# Fitting a nanobody to a helical surface of an anti-sigma factor antagonist

The target is an anti-sigma factor antagonist from Thermotogota. The site mixes nonpolar side chains, displayed mainly on helices, with positively charged arginine and lysine. A binder faces the problem of covering the nonpolar surface while leaving those charges either paired or in contact with water.

Target sequence: MNDLKIQSKTEEKRVIVYISGDIDAYHSPKLKEEMDTFVNGELSDIALDLSDVPYIDSAGLGTLVSILRETRNAKKALKLVGLRQNIKRIFEMTRLDKIFDVYDTLEESAVGNKRVGGSY

Starting nanobody sequence: QVQLQESGGGLVQAGGSLRLSCAASGSISGIVVMGWYRQAPGKQRELVAHSFSEWATEYADSVKGRFTISRDNAKNTVYLQMNSLKPEDTAVYYCNAERLSRSGELSTYWGQGTQVTVSS

Predicted starting complex, target first:
């Protein structure tokens, strides 16, 4: 069992949101609720660190897409960071990597327009 | 196993419209994306449109503004409204689905195709 845990850190001009555990149908309501607070917060750059997420299902993917929509409606940036290889492959095969801004590291996500997975 | 059944193809004059439907059946839990590809004689199969959710869609540049994808998640059915059809839209149109199992396995499914022919 990989319970969802969410922590955050303010860094310069962005909030970094650290996610660990499973992003699935059971945990998605908590993820959405917590992300709403950051989307409605003061900072316009949100980095979602997913490096400790071992598993995602279709409901989890749908929730991430919903969060992206809300982030764009608020005129903010959402960056996904550190996708594990199995999840990165899911993004590539579904072409979600064309919709999300994806980076390998927090450092890369901080340096402007550089991208992993090829969308801007 | 997922079965995809397309309908709505046919012969239409340039400037006309067609609406394609594709219904998914079988082990449909976990379908993440549904969409349409097309293949003209002598050409490679190309993306036409994907729907990840009601709010997250992707279109090929050649069809933007003319084609609209929509999805009824309750029926696991995807639609493609094709307006202002041109002879170069002539192709076999294939329904596509990507399914993510509870074990994290991604599977790709294709329909048998429906012919769209646009006469000048």
């Amino acid at each position: 069992m990989n319970d969802l845990k969410i922590q955050s850190k303010t860094e310069e001009k962005r909030v970094i949101v650290y996610i660990s555990g499973d992003i699935d149908a059971y945990h998605s309501p908590k993820l959405k609720e917590e992300m709403d607070t950051f989307v409605n917060g003061e900072l316009s750059d949100i980095a979602l660190d997913l490096s400790d997420v071992p598993y995602i299902d279709s409901a989890g993917l749908g929730t991430l897409v919903s969060i992206l929509r809300e982030t764009r409606n608020a005129k903010k940036a959402l960056k996904l960071v550190g996708l594990r290889q199995n999840i990165k492959r899911i993004f590539e095969m579904t072409r979600l990597d064309k919709i999300f801004d994806v980076y390998d590291t927090l450092e890369e996500s901080a340096v402007g327009n550089k991208r992993v997975g090829g969308s801007y | 196993q997922v079965q995809l059944q397309e309908s709505g193809g046919g012969l239409v004059q340039a400037g006309g419209s067609l609406r394609l439907s594709c219904a998914a059946s079988g082990s449909i839990s976990g379908i993440v994306v549904m969409g349409w590809y097309r293949q003209a004689p002598g050409k490679q199969r190309e993306l036409v449109a994907h729907s990840f959710s009601e709010w997250a869609t992707e279109y090929a540049d050649s069809v933007k503004g003319r084609f609209t994808i929509s999805r009824d998640n309750a029926k696991n059915t995807v639609y493609l409204q094709m307006n202002s059809l041109k002879p170069e839209d002539t192709a076999v149109y294939y329904c596509n689905a990507e399914r993510l199992s509870r074990s994290g396995e991604l599977s790709t499914y294709w329909g048998q195709g429906t012919q769209v022919t646009v006469s000048s």

All structures and binding effects described here come from computation rather than experiment. Residues are numbered sequentially along each chain, not by an antibody convention.

At the start, the nanobody's CDR2 meets target R69, T94, R95, L96 and I99, with framework L47 also against target R95. CDR1 touches target S58 and L61, while CDR3 reaches target Y55, D57, I90 and M93. Each variant changes one binder residue and is compared with its parent, the best design so far.

## 1. A56->L

With A56->L in CDR2, the nanobody is predicted to bind more tightly. Alanine only grazes target V65, whereas leucine rests against both V65 and I99, probably burying more nonpolar surface. Binder V32 loses its contact with target S58, and binder F52 with target T94, but the variant still becomes the parent.

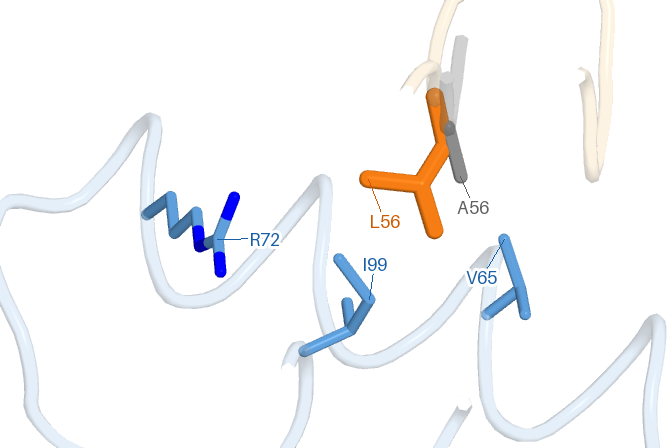
A56->L near target V65, R72 and I99, with the old side chain gray, the new one orange and target residues blue. In every panel, a dashed line is a polar contact in that particular model; a bond that most other predictions lack is treated as absent in the text.

## 2. E58->Y

The CDR2 change E58->Y is predicted to weaken binding greatly. Glutamate lies along target R95 and forms a salt bridge with it. Tyrosine meets target K98 instead, and binder H50 also loses R95 as other contacts shift. The missing charge pair is a likely cause, and glutamate stays.

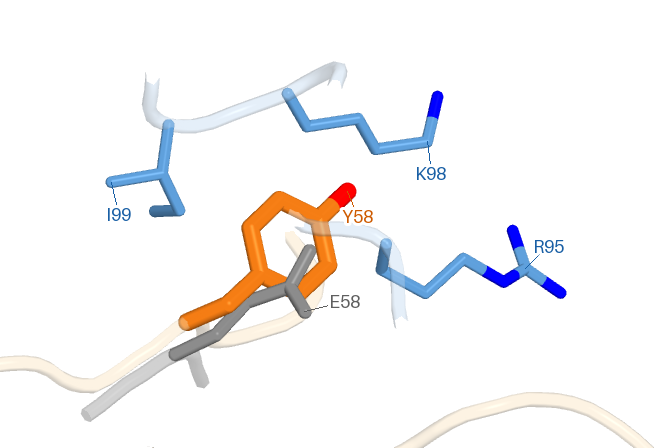
E58->Y with target R95, K98 and I99.

## 3. W55->M

Computed binding goes down sharply with W55->M in CDR2. Tryptophan spans target V65, L68 and R69, while methionine reaches only R69. A narrow, flexible chain apparently cannot cover this helix as the broad indole ring does, and the change is dropped.

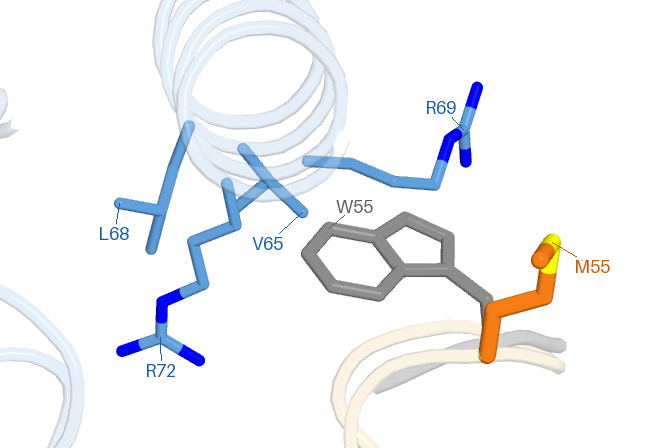
W55->M with target V65, L68, R69 and R72.

## 4. F52->Y

The CDR2 variant F52->Y is expected to be a stronger binder. The ring stays against target L96 and I99, trades contact with R95 for T94, and gains a hydrogen bond to the T94 backbone. That bond, made possible by the added hydroxyl, may help in this parent. Tyrosine is carried forward.

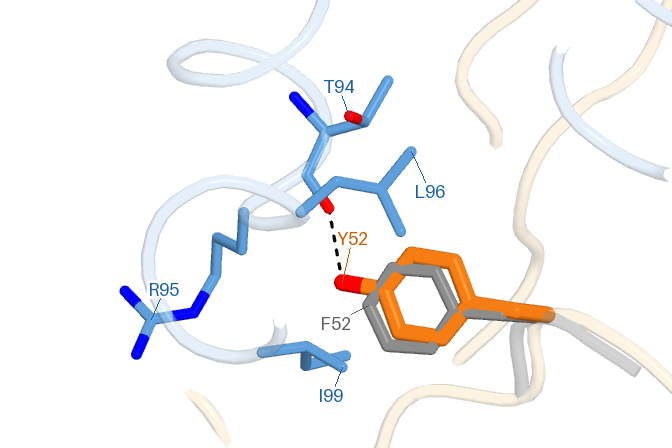
F52->Y with target T94, R95, L96 and I99.

## 5. G30->E

For G30->E in CDR1, the predicted effect is neutral. Glycine and glutamate both merely brush target S58, so the added side chain finds no firm partner. The parent keeps glycine.

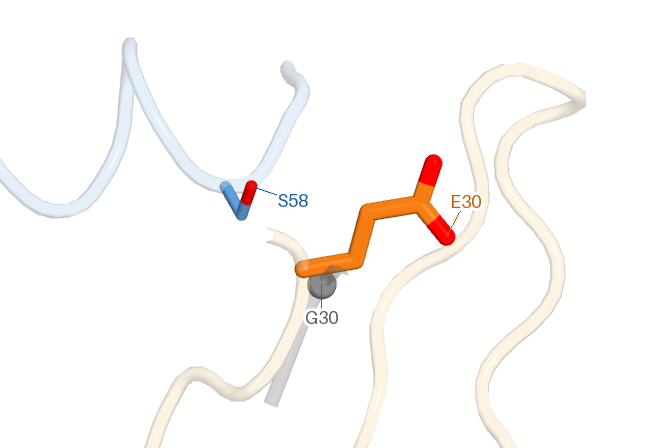
G30->E beside target S58.

## 6. Y52->T

The CDR2 variant Y52->T is predicted to bind far more weakly. Tyrosine fits against target T94, L96 and I99, but the threonine variant cannot be placed reliably, so its contacts are unknown. A short, branched side chain is plausibly too small to replace the ring. The change is discarded.

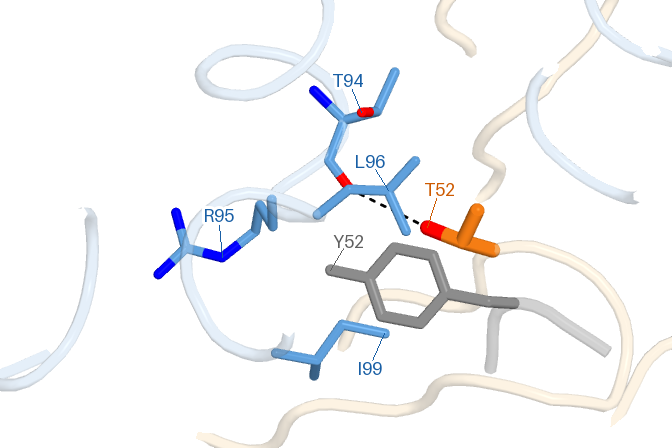
Y52->T with target T94, R95, L96 and I99.

## 7. E98->K

Computed binding goes up with E98->K in CDR3. Glutamate touches target T94, and lysine extends across both M93 and T94, while binder V32 shifts from target T94 to S58. Either the added packing or the altered charge could be responsible. This variant becomes the parent.

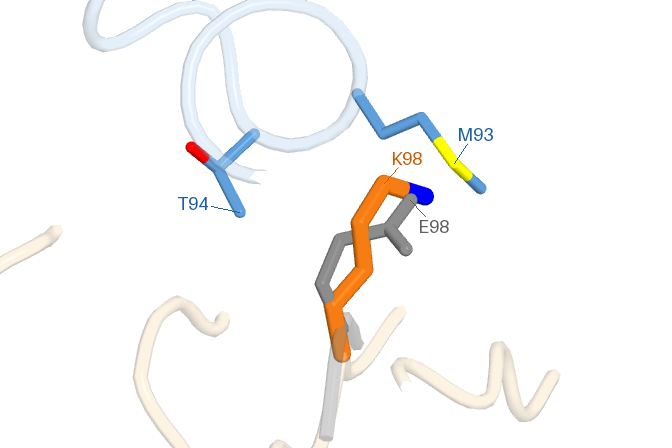
E98->K with target M93 and T94.

## 8. Y52->L

For Y52->L in CDR2, the predicted effect is strongly negative. Leucine retains target L96 but gives up T94, I99 and the backbone hydrogen bond. Nonpolar character alone seems insufficient without the reach of an aromatic ring, and tyrosine remains.

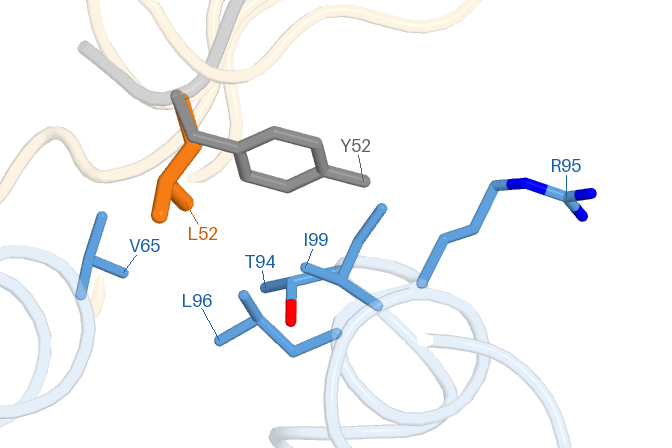
Y52->L with target V65, T94, R95, L96 and I99.

## 9. S101->D

The CDR3 change S101->D leaves computed binding about level. Both residues have only glancing contact with target Y55, so the new charge probably faces mostly water. Serine is retained.

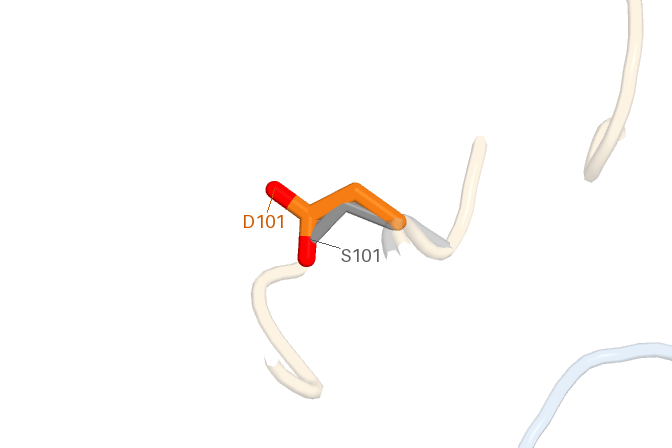
S101->D, with no target residue near enough to be drawn.

## 10. K98->G

With K98->G in CDR3, the nanobody is predicted to bind about as tightly as its parent. Glycine loses lysine's contacts with target M93 and T94, and binder E58 loses its packing against target R95. Since this costs so little, the gain from E98->K may owe more to removing glutamate than to adding lysine. The parent keeps lysine.

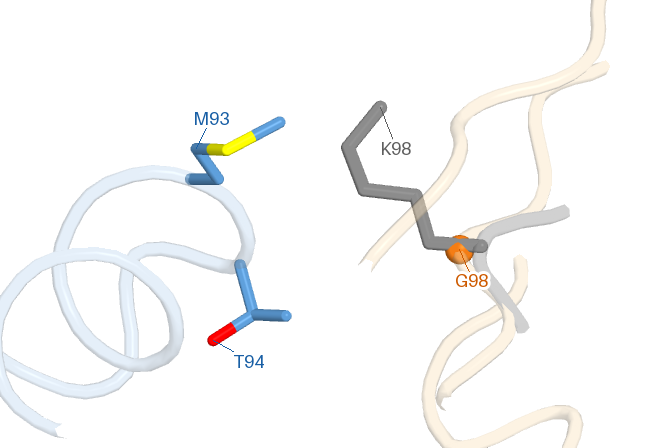
K98->G with target M93 and T94.

## 11. Y52->F

The CDR2 reversal Y52->F is predicted to leave binding essentially unchanged. Phenylalanine gives up target T94 and the hydrogen bond, but lies against R95, L96 and I99. The contacts do not explain why tyrosine is favored in variant 4 and not here, though the ring appears to matter more than its hydroxyl. Tyrosine stays.

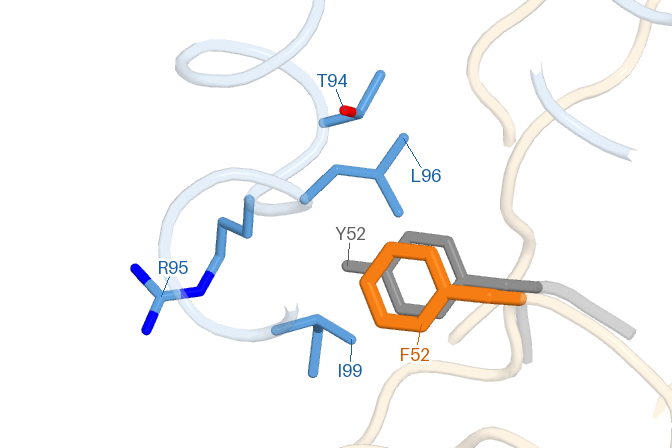
Y52->F with target T94, R95, L96 and I99.

## 12. R102->H

Computed binding holds steady with R102->H in CDR3. Both residues hydrogen-bond to target Y55 through their own backbone, which probably explains why the side chain can be exchanged. The parent is unchanged.

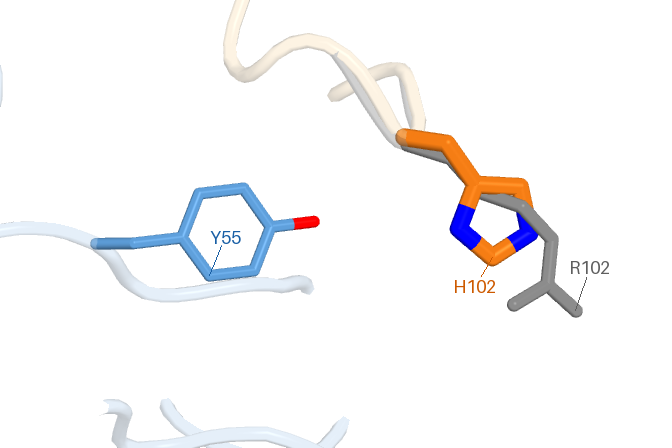
R102->H beside target Y55.

## 13. S103->N

The CDR3 variant S103->N is expected to be about as strong a binder as the parent. Asparagine, like serine, only skims target Y55, so this polar exchange adds no evident interaction. It is not adopted.

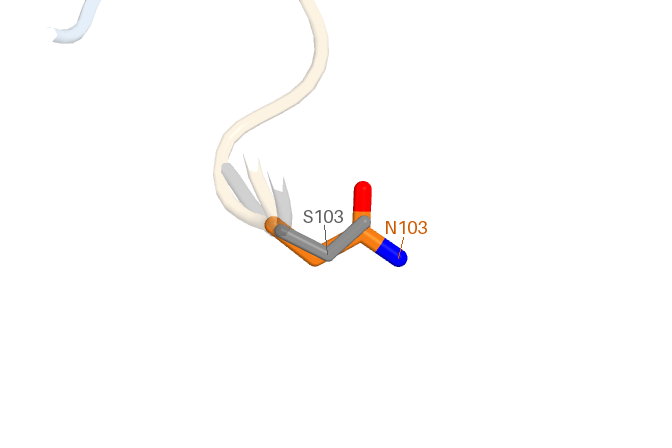
S103->N, with no target residue close enough to appear.

## 14. S53->W

The CDR2 change S53->W is predicted to weaken binding. Serine scarcely reaches target V65, whereas tryptophan presses against L61, G62 and V65. The added contacts do not explain the loss, although the bulky ring may crowd the helix or strain its own loop. Serine remains.

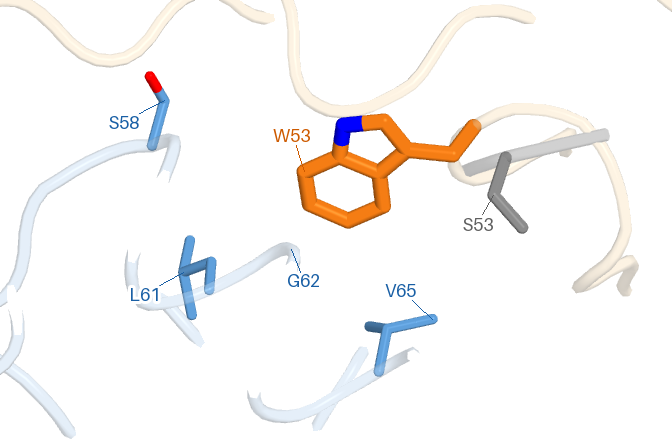
S53->W with target S58, L61, G62 and V65.

## 15. G30->E

When G30->E is repeated on a parent now carrying Y52 and K98, the predicted effect is again neutral. Either residue leaves this CDR1 position at the fringe of target S58, and glycine stays.

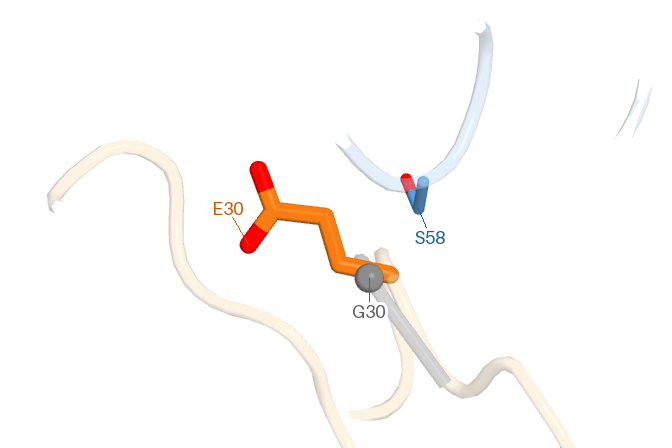
G30->E with target S58.

## 16. G30->D

With G30->D in CDR1, computed binding is about the same. Aspartate turns glycine's faint contact with target S58 into a hydrogen bond. At the edge of an interface, such a bond may simply replace one to water. The change is not kept.

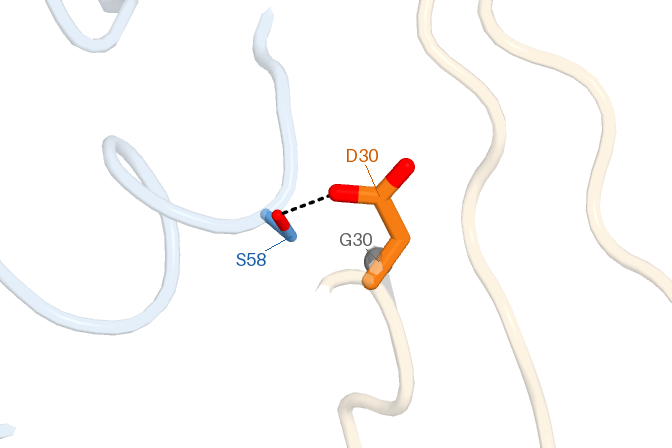
G30->D beside target S58.

## 17. E58->R

The CDR2 variant E58->R is expected to be a weaker binder. Arginine loses the packing and salt bridge with target R95 and settles against target K98, while binder V32 moves from target S58 to T94. Tyrosine also forfeits this charge pair, which supports its importance, though the contacts do not settle why arginine costs less. Glutamate is retained.

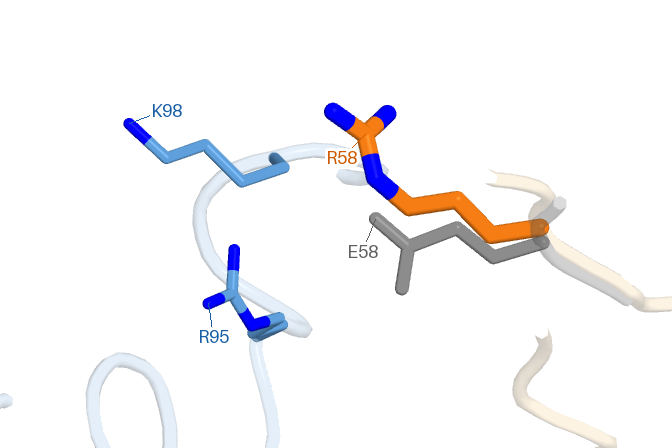
E58->R with target R95 and K98.

## The resulting design

The best design carries A56->L + F52->Y + E98->K. It is predicted to bind far more tightly than the starting nanobody, and its interface is modelled with confidence.

Final sequence: QVQLQESGGGLVQAGGSLRLSCAASGSISGIVVMGWYRQAPGKQRELVAHSYSEWLTEYADSVKGRFTISRDNAKNTVYLQMNSLKPEDTAVYYCNAKRLSRSGELSTYWGQGTQVTVSS

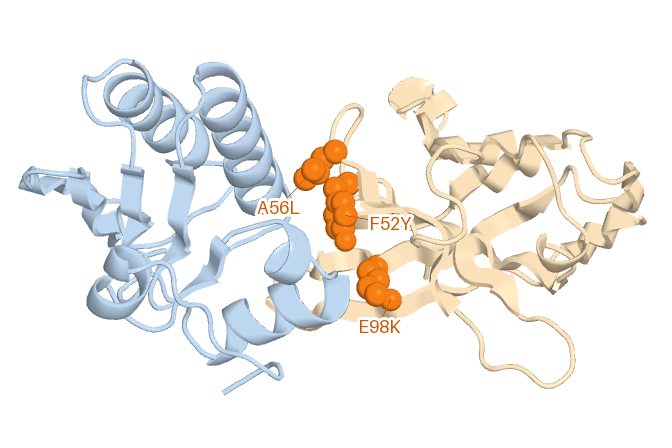
The final complex, with the target pale blue, the binder pale orange and side chains that differ from the start as orange spheres.

## What this target wants from a binder

The predictions favor an interface centered on CDR2. Binder position 52 suits an aromatic ring against target L96 and I99, with tyrosine matching or bettering phenylalanine. Binder position 55 suits a broad tryptophan across target V65, L68 and R69, and position 56 a leucine reaching target V65 and I99. Beside this nonpolar group, binder E58 supplies a negative partner for target R95.

In CDR3, binder position 98 fares better with lysine than with glutamate, though glycine serves about as well as lysine. The changes tried at binder positions 30, 101, 102 and 103 make little predicted difference. The final model also has a salt bridge from binder E54 to target R69 and packing by binder V32, V33, L47, H50, L100 and L106, but no variant tests these residues.

The predictions argue against replacing the rings at binder positions 52 and 55 with smaller, nonaromatic side chains, giving up the acid at 58, or putting a residue as bulky as tryptophan at 53.